Substitutions in a minibinder against a Micromonosporaceae RHIM domain-containing protein

Target, a RHIM domain-containing protein from Micromonosporaceae: MGVELIVAALAAGASAGITGTASQAITDTYGLLKQLIKRRFAGREQAREALEGEETEPGVWQTRIGDDLRQSGAADDGQILAAARELLALADPRTAATFNISGTVHGAVGQFYEQVSFDQRTQTSEPRPPQDPAAH

Starting design, a 64-residue minibinder: DEIAQAYYDLLTDMAEDGDDDEEWEQMFRLYVSYLRRRGAATGREIRRIRRELERIKRRRRRRQ

A model of the two together, with the target as the first chain:
Amino acid sequence: MGVELIVAALAAGASAGITGTASQAITDTYGLLKQLIKRRFAGREQAREALEGEETEPGVWQTRIGDDLRQSGAADDGQILAAARELLALADPRTAATFNISGTVHGAVGQFYEQVSFDQRTQTSEPRPPQDPAAH
Amino acid sequence: DEIAQAYYDLLTDMAEDGDDDEEWEQMFRLYVSYLRRRGAATGREIRRIRRELERIKRRRRRRQ
């Protein structure tokens, strides 16, 4: 599963860059992911050259560097996987959903913030008086 | 923050390995951009972090 996630993230990042739609968050995370992989690819010159390409198809990435990702340990590297999850969620949320990624969702759609921040009640159960200085 | 740690570890490794200063600076700018977007660092904190990482680079240069 690690290789599939990484190549999907690389393809999504490259697609966003080529179409001119990459946000700063996408650009930053794409650069981080590539540099982390590049350091894992020390001594793998052909893989390092392939990594510099901008391929929008995950299958092409898998063909070019999939074996290197496994053999270098990149596919099992927690930091690489975290960067890949973040990038995919930012650049291609639909594909991220197919991997069941529950990390940082792009646009944490409005319901998410409401669920996180309403909960004074689950902690203290103090609904009325203390937070209404104007009404009291 | 696993992403913030990944940036810091990468910058530390690049400094210790003697990677090109321009590549290091580029990556540091990405790190700062990430931290600012997350609200995780002020300008003062960013300058402190840079100073810490620069000490690694200076120590390496002394060893040649």

All structures and binding outcomes here are computed predictions, not measurements.

The first mutant changes the binder's Asp13 to Ala, in helix 1. Against the target, it is predicted to perform on par with the starting design. Aspartate only grazes the target's Arg39, and alanine does the same. Although an acid beside an arginine looks useful, this one appears to contribute little, and the starting design is kept.

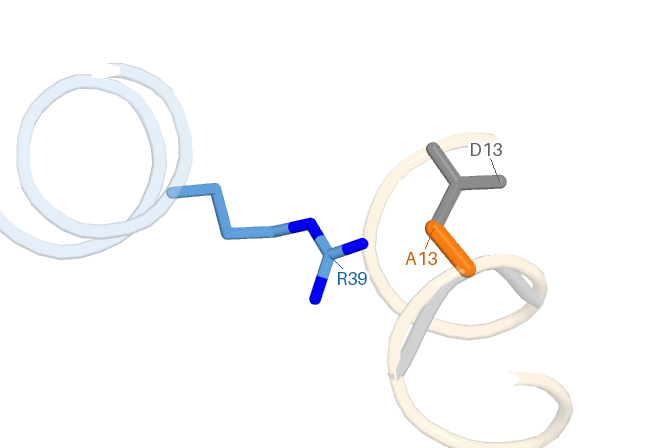
Asp13 to Ala near the target's Arg39, with the old side chain gray, the new one orange and target residues blue, as in all the close-ups. Each close-up shows one of several predicted models, with close polar atoms joined by dashes; the discussion ignores those that don't recur across predictions.

Next is Tyr7 to Leu, also in helix 1. For this mutant, predicted binding deteriorates sharply. The tyrosine lies against the target's Leu32 and hydrogen bonds to the backbone of its Asp28, whereas the mutant cannot be placed reliably on the target. Leucine is hydrophobic but lacks both the flat ring and the hydroxyl, and either loss could matter.

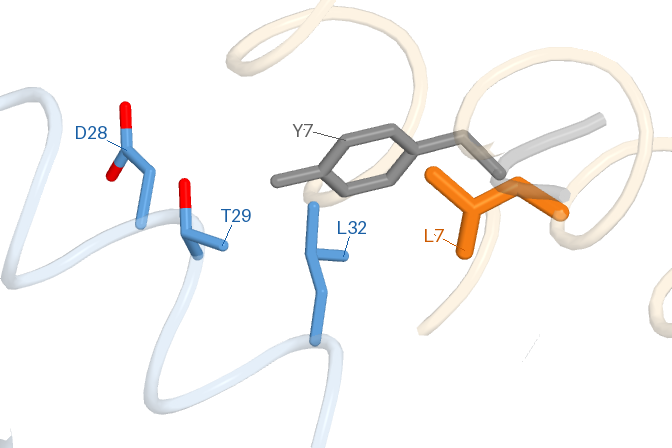
Tyr7 to Leu, with the target's Asp28, Thr29 and Leu32.

Ile3 to Tyr and Asp13 to Ser come together in helix 1. The outcome is a strongly destabilized complex in the model, with no dependable binding mode. Ile3 normally rests on the target's Ala82, Ala83 and Glu86, where a tyrosine may be too bulky. Since position 13 tolerates alanine, suspicion falls on position 3, but neither substitution is tested alone.

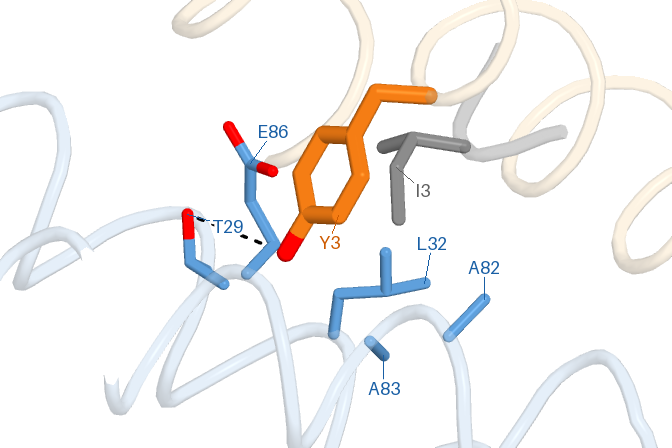
Ile3 to Tyr, with the target's Thr29, Leu32, Ala82, Ala83 and Glu86.

The next mutant takes Ala6 to Gly in helix 1. Per the model, this probably impairs recognition of the target severely. The alanine sits against the target's Gln79, while the glycine mutant has no well-defined position on the target. Glycine removes the methyl group and favors helices less, so both packing and helix stability may suffer.

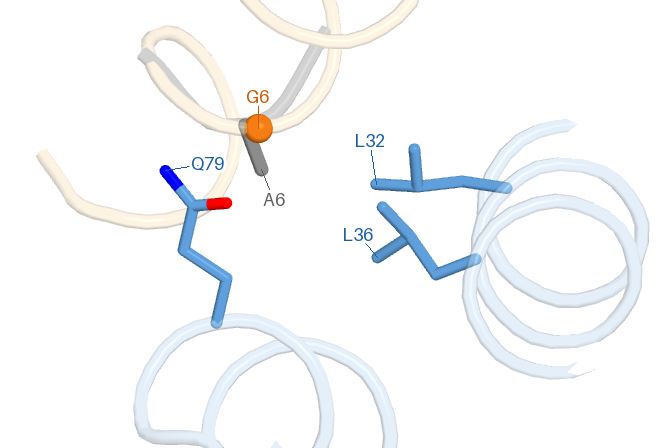
Ala6 to Gly, with the target's Leu32, Leu36 and Gln79.

When Asp13 to Gln goes into the binder, predicted affinity holds. The longer, neutral side chain settles against the target's Arg39, which aspartate only brushes, yet the closer contact brings no clear gain. Position 13 seems to be a permissive edge of the interface, and Asp13 stays.

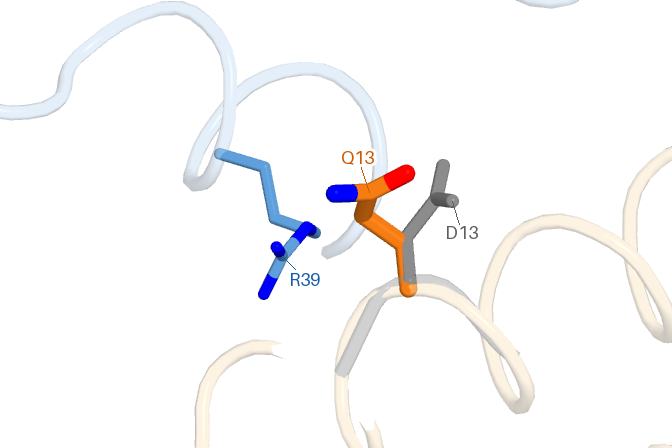
Asp13 to Gln, with the target's Arg39.

Glu2 to Arg is paired with Met14 to Leu, both in helix 1. Against the target, this mutant is predicted to perform worse than the starting design, still the best so far. Glu2 ordinarily contacts the target's Ala82 and Met14 its Arg39, but the mutant's placement is too uncertain to assign contacts. The charge reversal, the shorter branched side chain or both could be responsible.

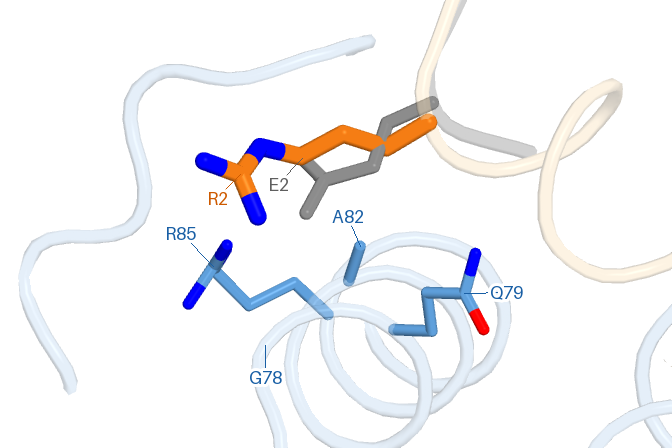
Glu2 to Arg, with the target's Gly78, Gln79, Ala82 and Arg85.

For the Tyr7 to Phe mutant, binding to the target probably improves. The hydrogen bond to the backbone of the target's Asp28 is gone, and the ring now lies against both Asp28 and Leu32. Taken with the leucine result, this suggests that the site needs an aromatic ring and can do without the hydroxyl, which may cost more to bury than its bond repays. This becomes the best design so far, and Phe7 is carried forward.

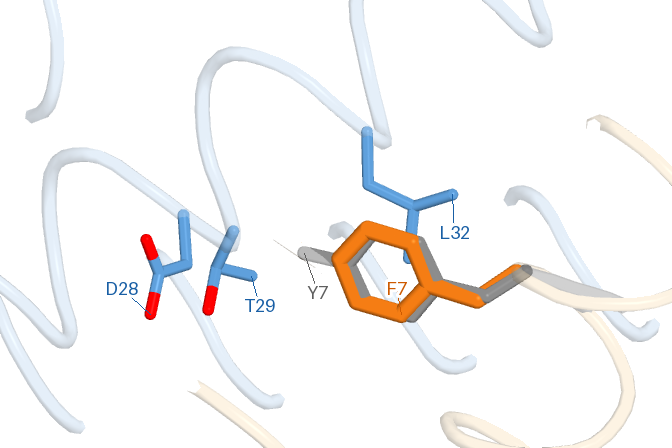
Tyr7 to Phe, with the target's Asp28, Thr29 and Leu32.

Leu30 to Tyr follows, in helix 2. Its predicted outcome is a more stable complex. Leucine covers the target's Asp28 and Gly31; tyrosine keeps that footprint and extends to Thr27, as the binder shifts position. Glycine has no side chain, so it plausibly leaves a flat patch on the target helix that suits a broad ring. Tyr30 joins Phe7 in the best design so far.

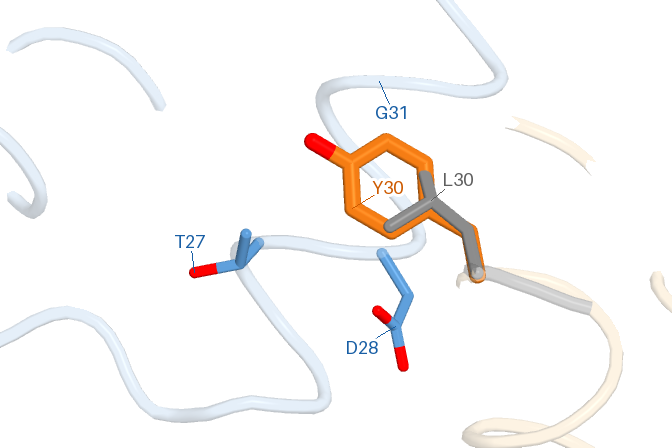
Leu30 to Tyr, with the target's Thr27, Asp28 and Gly31.

The next substitution is Ala6 to His. Per the model, it probably impairs recognition of the target greatly. Alanine at this stage touches the target's Leu32 and Gln79, and histidine retains only Gln79. The binder moves, its Ile3 leaves the target's Ala83, and its Asp9 loses a hydrogen bond to Gln79. A new backbone hydrogen bond between the binder's Tyr34 and the target's Asp28 does not compensate. With glycine also unfavorable, the site seems sized for a methyl group, and Ala6 stays.

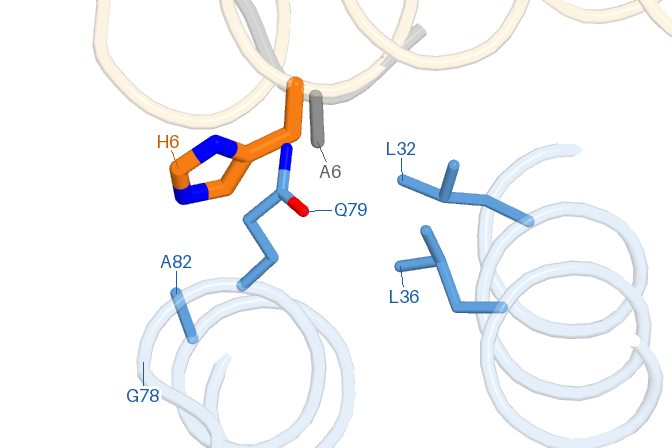
Ala6 to His, with the target's Leu32, Leu36, Gly78, Gln79 and Ala82.

When Gln5 to Arg is put into helix 1, affinity for the target is expected to hold. Glutamine rests on the target's Gln131, whereas arginine only skims its Gln79. The binder repositions, bringing its Met14 against the target's Arg39. These changes may cancel or may simply be minor, and the substitution is not kept.

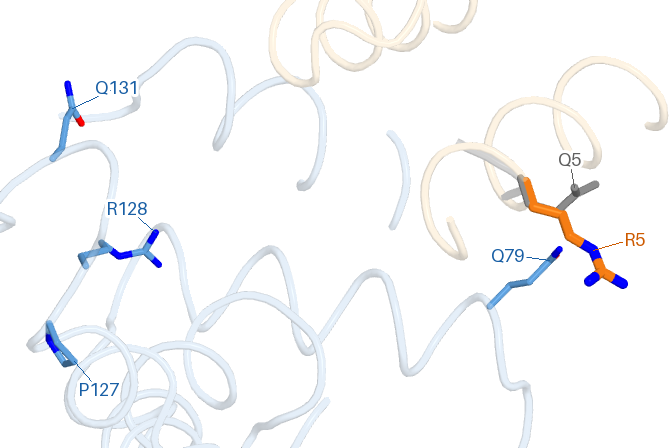
Gln5 to Arg, with the target's Gln79, Pro127, Arg128 and Gln131.

Glu23 to Lys reverses a charge in helix 2. Against the target, the mutant is predicted to perform about as well as the best design so far. A salt bridge to the target's Lys38 gives way to contact with its Gln35, and in the shifted complex a backbone hydrogen bond links the binder's Asp13 to the target's Arg39. The salt bridge appears dispensable, perhaps because the new contacts offset it. Glu23 remains.

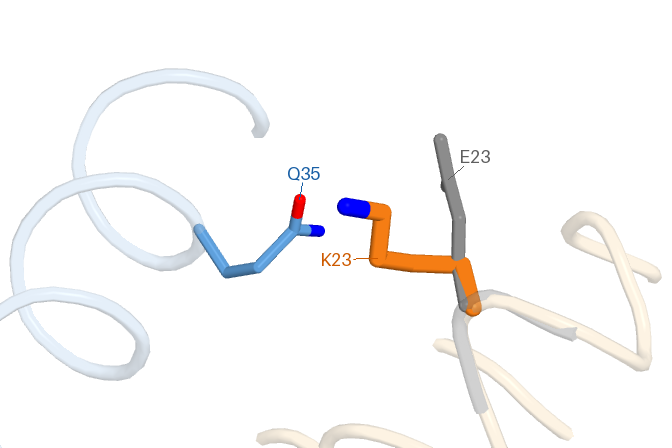
Glu23 to Lys, with the target's Gln35.

For Glu52 to Val, in helix 3, binding probably persists unchanged. Neither side chain makes lasting contact with the target, although the binder sits somewhat differently. Removing this acid has no evident benefit, and valine is not adopted.

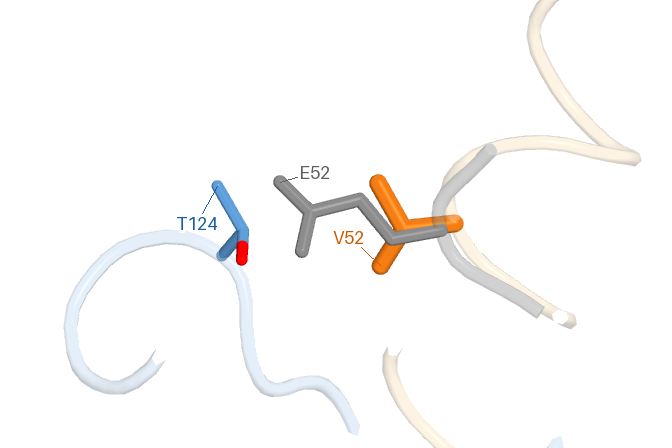
Glu52 to Val, with the target's Thr124.

The next mutant changes the binder's Arg38 to Lys in helix 2. The computed outcome is a complex of about the same stability. The binder's placement changes, but neither residue engages the target consistently in this design. The substitution preserves length and charge fairly well, which may explain the tolerance. Arg38 is retained.

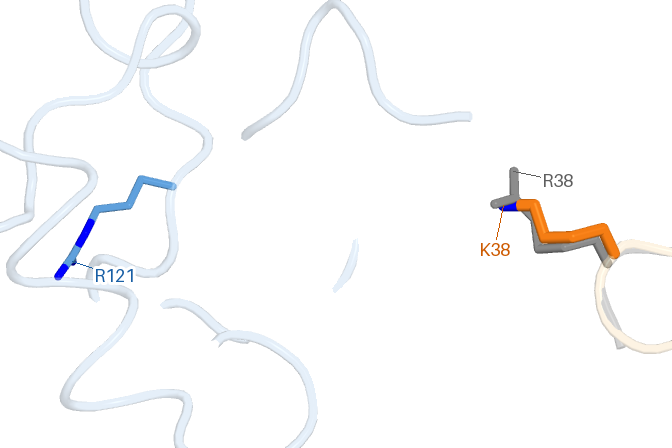
The binder's Arg38 to Lys, with the target's Arg121.

Per the model, Tyr34 to Gln, in helix 2, probably leaves recognition of the target intact. Both residues make only glancing contact with the target's Asp28, despite some movement of the binder. Unlike the ring at position 7, this one seems to do little at the interface. The best design so far is unchanged.

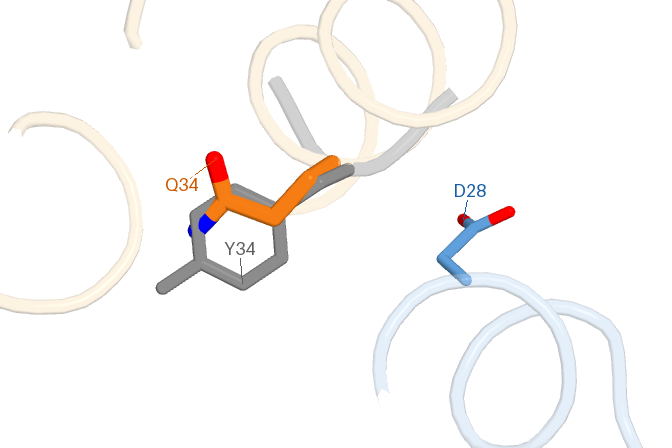
Tyr34 to Gln, with the target's Asp28.

When Gln5 to Glu is introduced, predicted affinity stays level. As with arginine, the binder shifts and contact with the target's Gln131 is replaced by a light touch on Gln79. Positive, neutral and negative side chains fare alike here, so neither charge nor the Gln131 contact appears important. Gln5 stays.

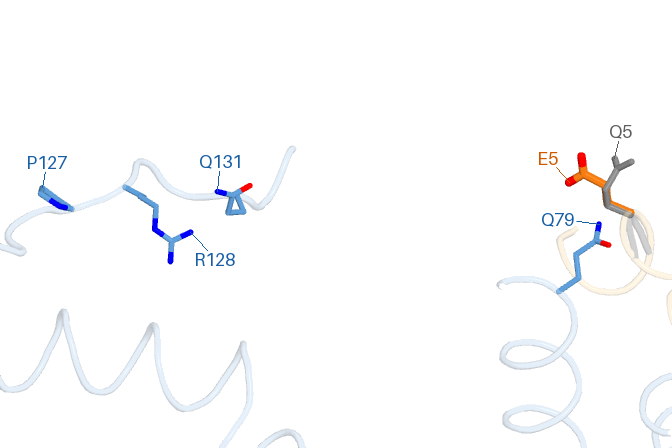
Gln5 to Glu, with the target's Gln79, Pro127, Arg128 and Gln131.

Tyr31 to Arg is in helix 2. Against the target, this mutant is predicted to perform far worse than the best design so far. The binder is displaced, yet neither residue has a persistent target contact, so the contacts do not explain the loss. The ring may support the binder's own fold in a way that a flexible, charged side chain cannot. Tyr31 is kept.

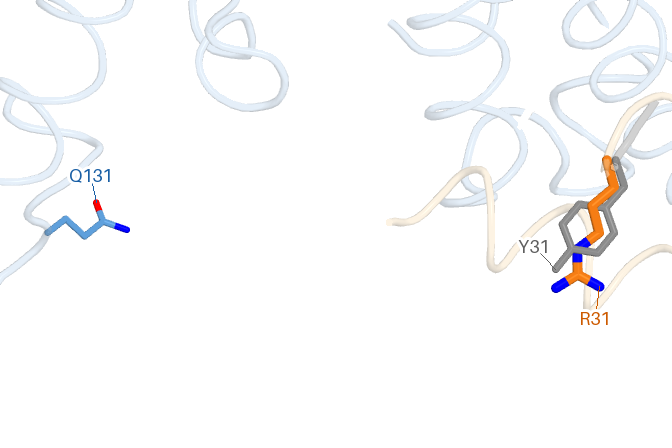
Tyr31 to Arg, with the target's Gln131.

Asp1 to Ser, at the binder's N-terminus, is combined with Glu52 to Arg in helix 3. For this mutant, binding to the target probably improves. The binder adjusts its position, but neither site holds a contact before or after, leaving no direct explanation. A more positive overall charge or altered helix stability might contribute, and the gain cannot be assigned to either substitution. Both are carried into the best design so far.

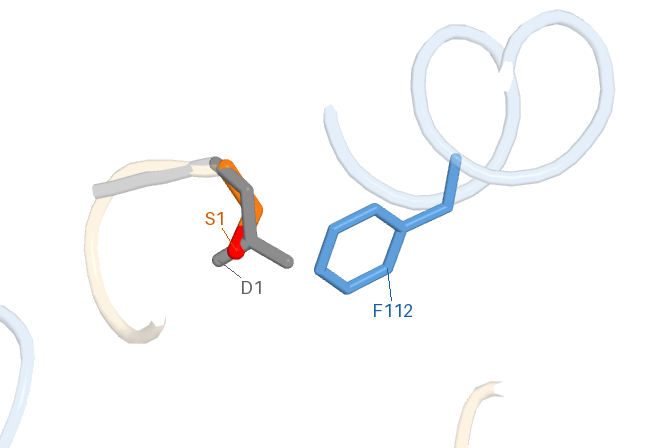
Asp1 to Ser, with the target's Phe112.

Ile49 to Asn is also in helix 3. Its predicted outcome is a greatly destabilized complex. Neither residue binds the target directly, but the binder shifts and its Arg38 loses a salt bridge that it makes with the target's Glu86 in the best design so far. Isoleucine may help hold the helices together, a role poorly suited to polar asparagine. The substitution is dropped.

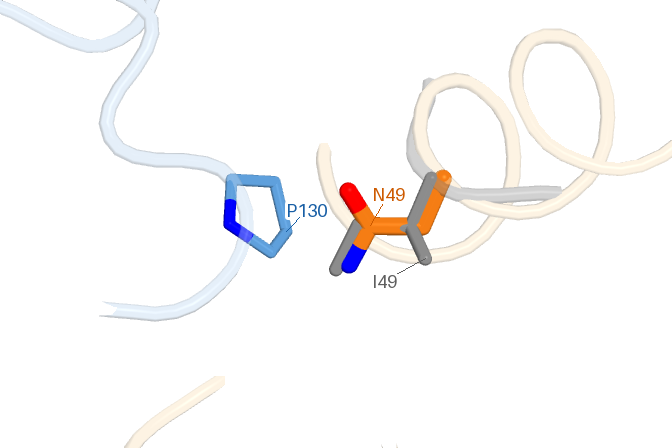
Ile49 to Asn, with the target's Pro130.

The best design overall carries Asp1 to Ser, Tyr7 to Phe, Leu30 to Tyr and Glu52 to Arg. It is predicted to bind far better than the starting design, with a confidently modelled interface.

Final design: SEIAQAFYDLLTDMAEDGDDDEEWEQMFRYYVSYLRRRGAATGREIRRIRRRLERIKRRRRRRQ

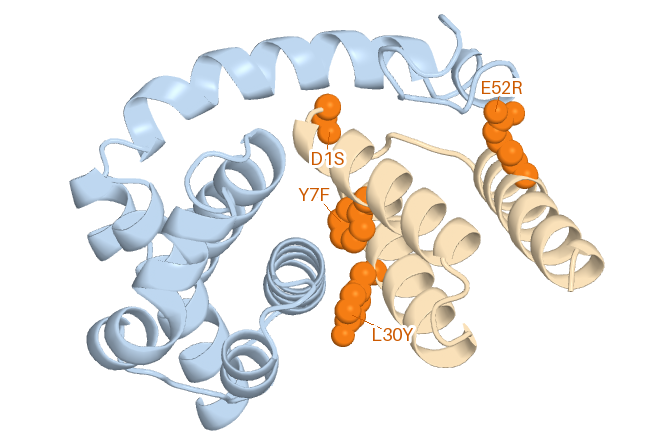
The whole final complex, with the target pale blue, the binder pale orange and the side chains that differ from the start as orange spheres.

For this target, the predictions favor a binder whose first two helices lay closely fitted side chains against a mostly helical surface. The clearest preferences are phenylalanine at binder position 7, against the target's Asp28 and Leu32; tyrosine at 30, across Thr27, Asp28 and Gly31; and alanine at 6, against Leu32 and Gln79. Hydrophobic residues complete the modelled packing, with the binder's Ile3 on the target's Ala82, Ala83 and Glu86, Leu10 on Gln35, Leu36 and Arg39, and Met14 and Met27 on Gln35.

Complementary polar groups surround this packing, although their individual importance is mostly untested. The binder's Asp17 and Asp19 form salt bridges with the target's Arg39, its Arg37 with Asp28, and its Arg38 with Glu86. Its Asp9 and Ser33 hydrogen bond to the target's Gln79 and Asp28, respectively. Binder positions 5, 13, 23 and 34 tolerate the substitutions tried singly, as does 38 with lysine in an earlier design, and Ser1 with Arg52 is favored as a pair.

The predictions argue against leucine at binder position 7, glycine or histidine at 6, and the pairs Tyr3 with Ser13 and Arg2 with Leu14. They also favor keeping Tyr31 and Ile49, which make no lasting target contact but may maintain the shape that presents the interface.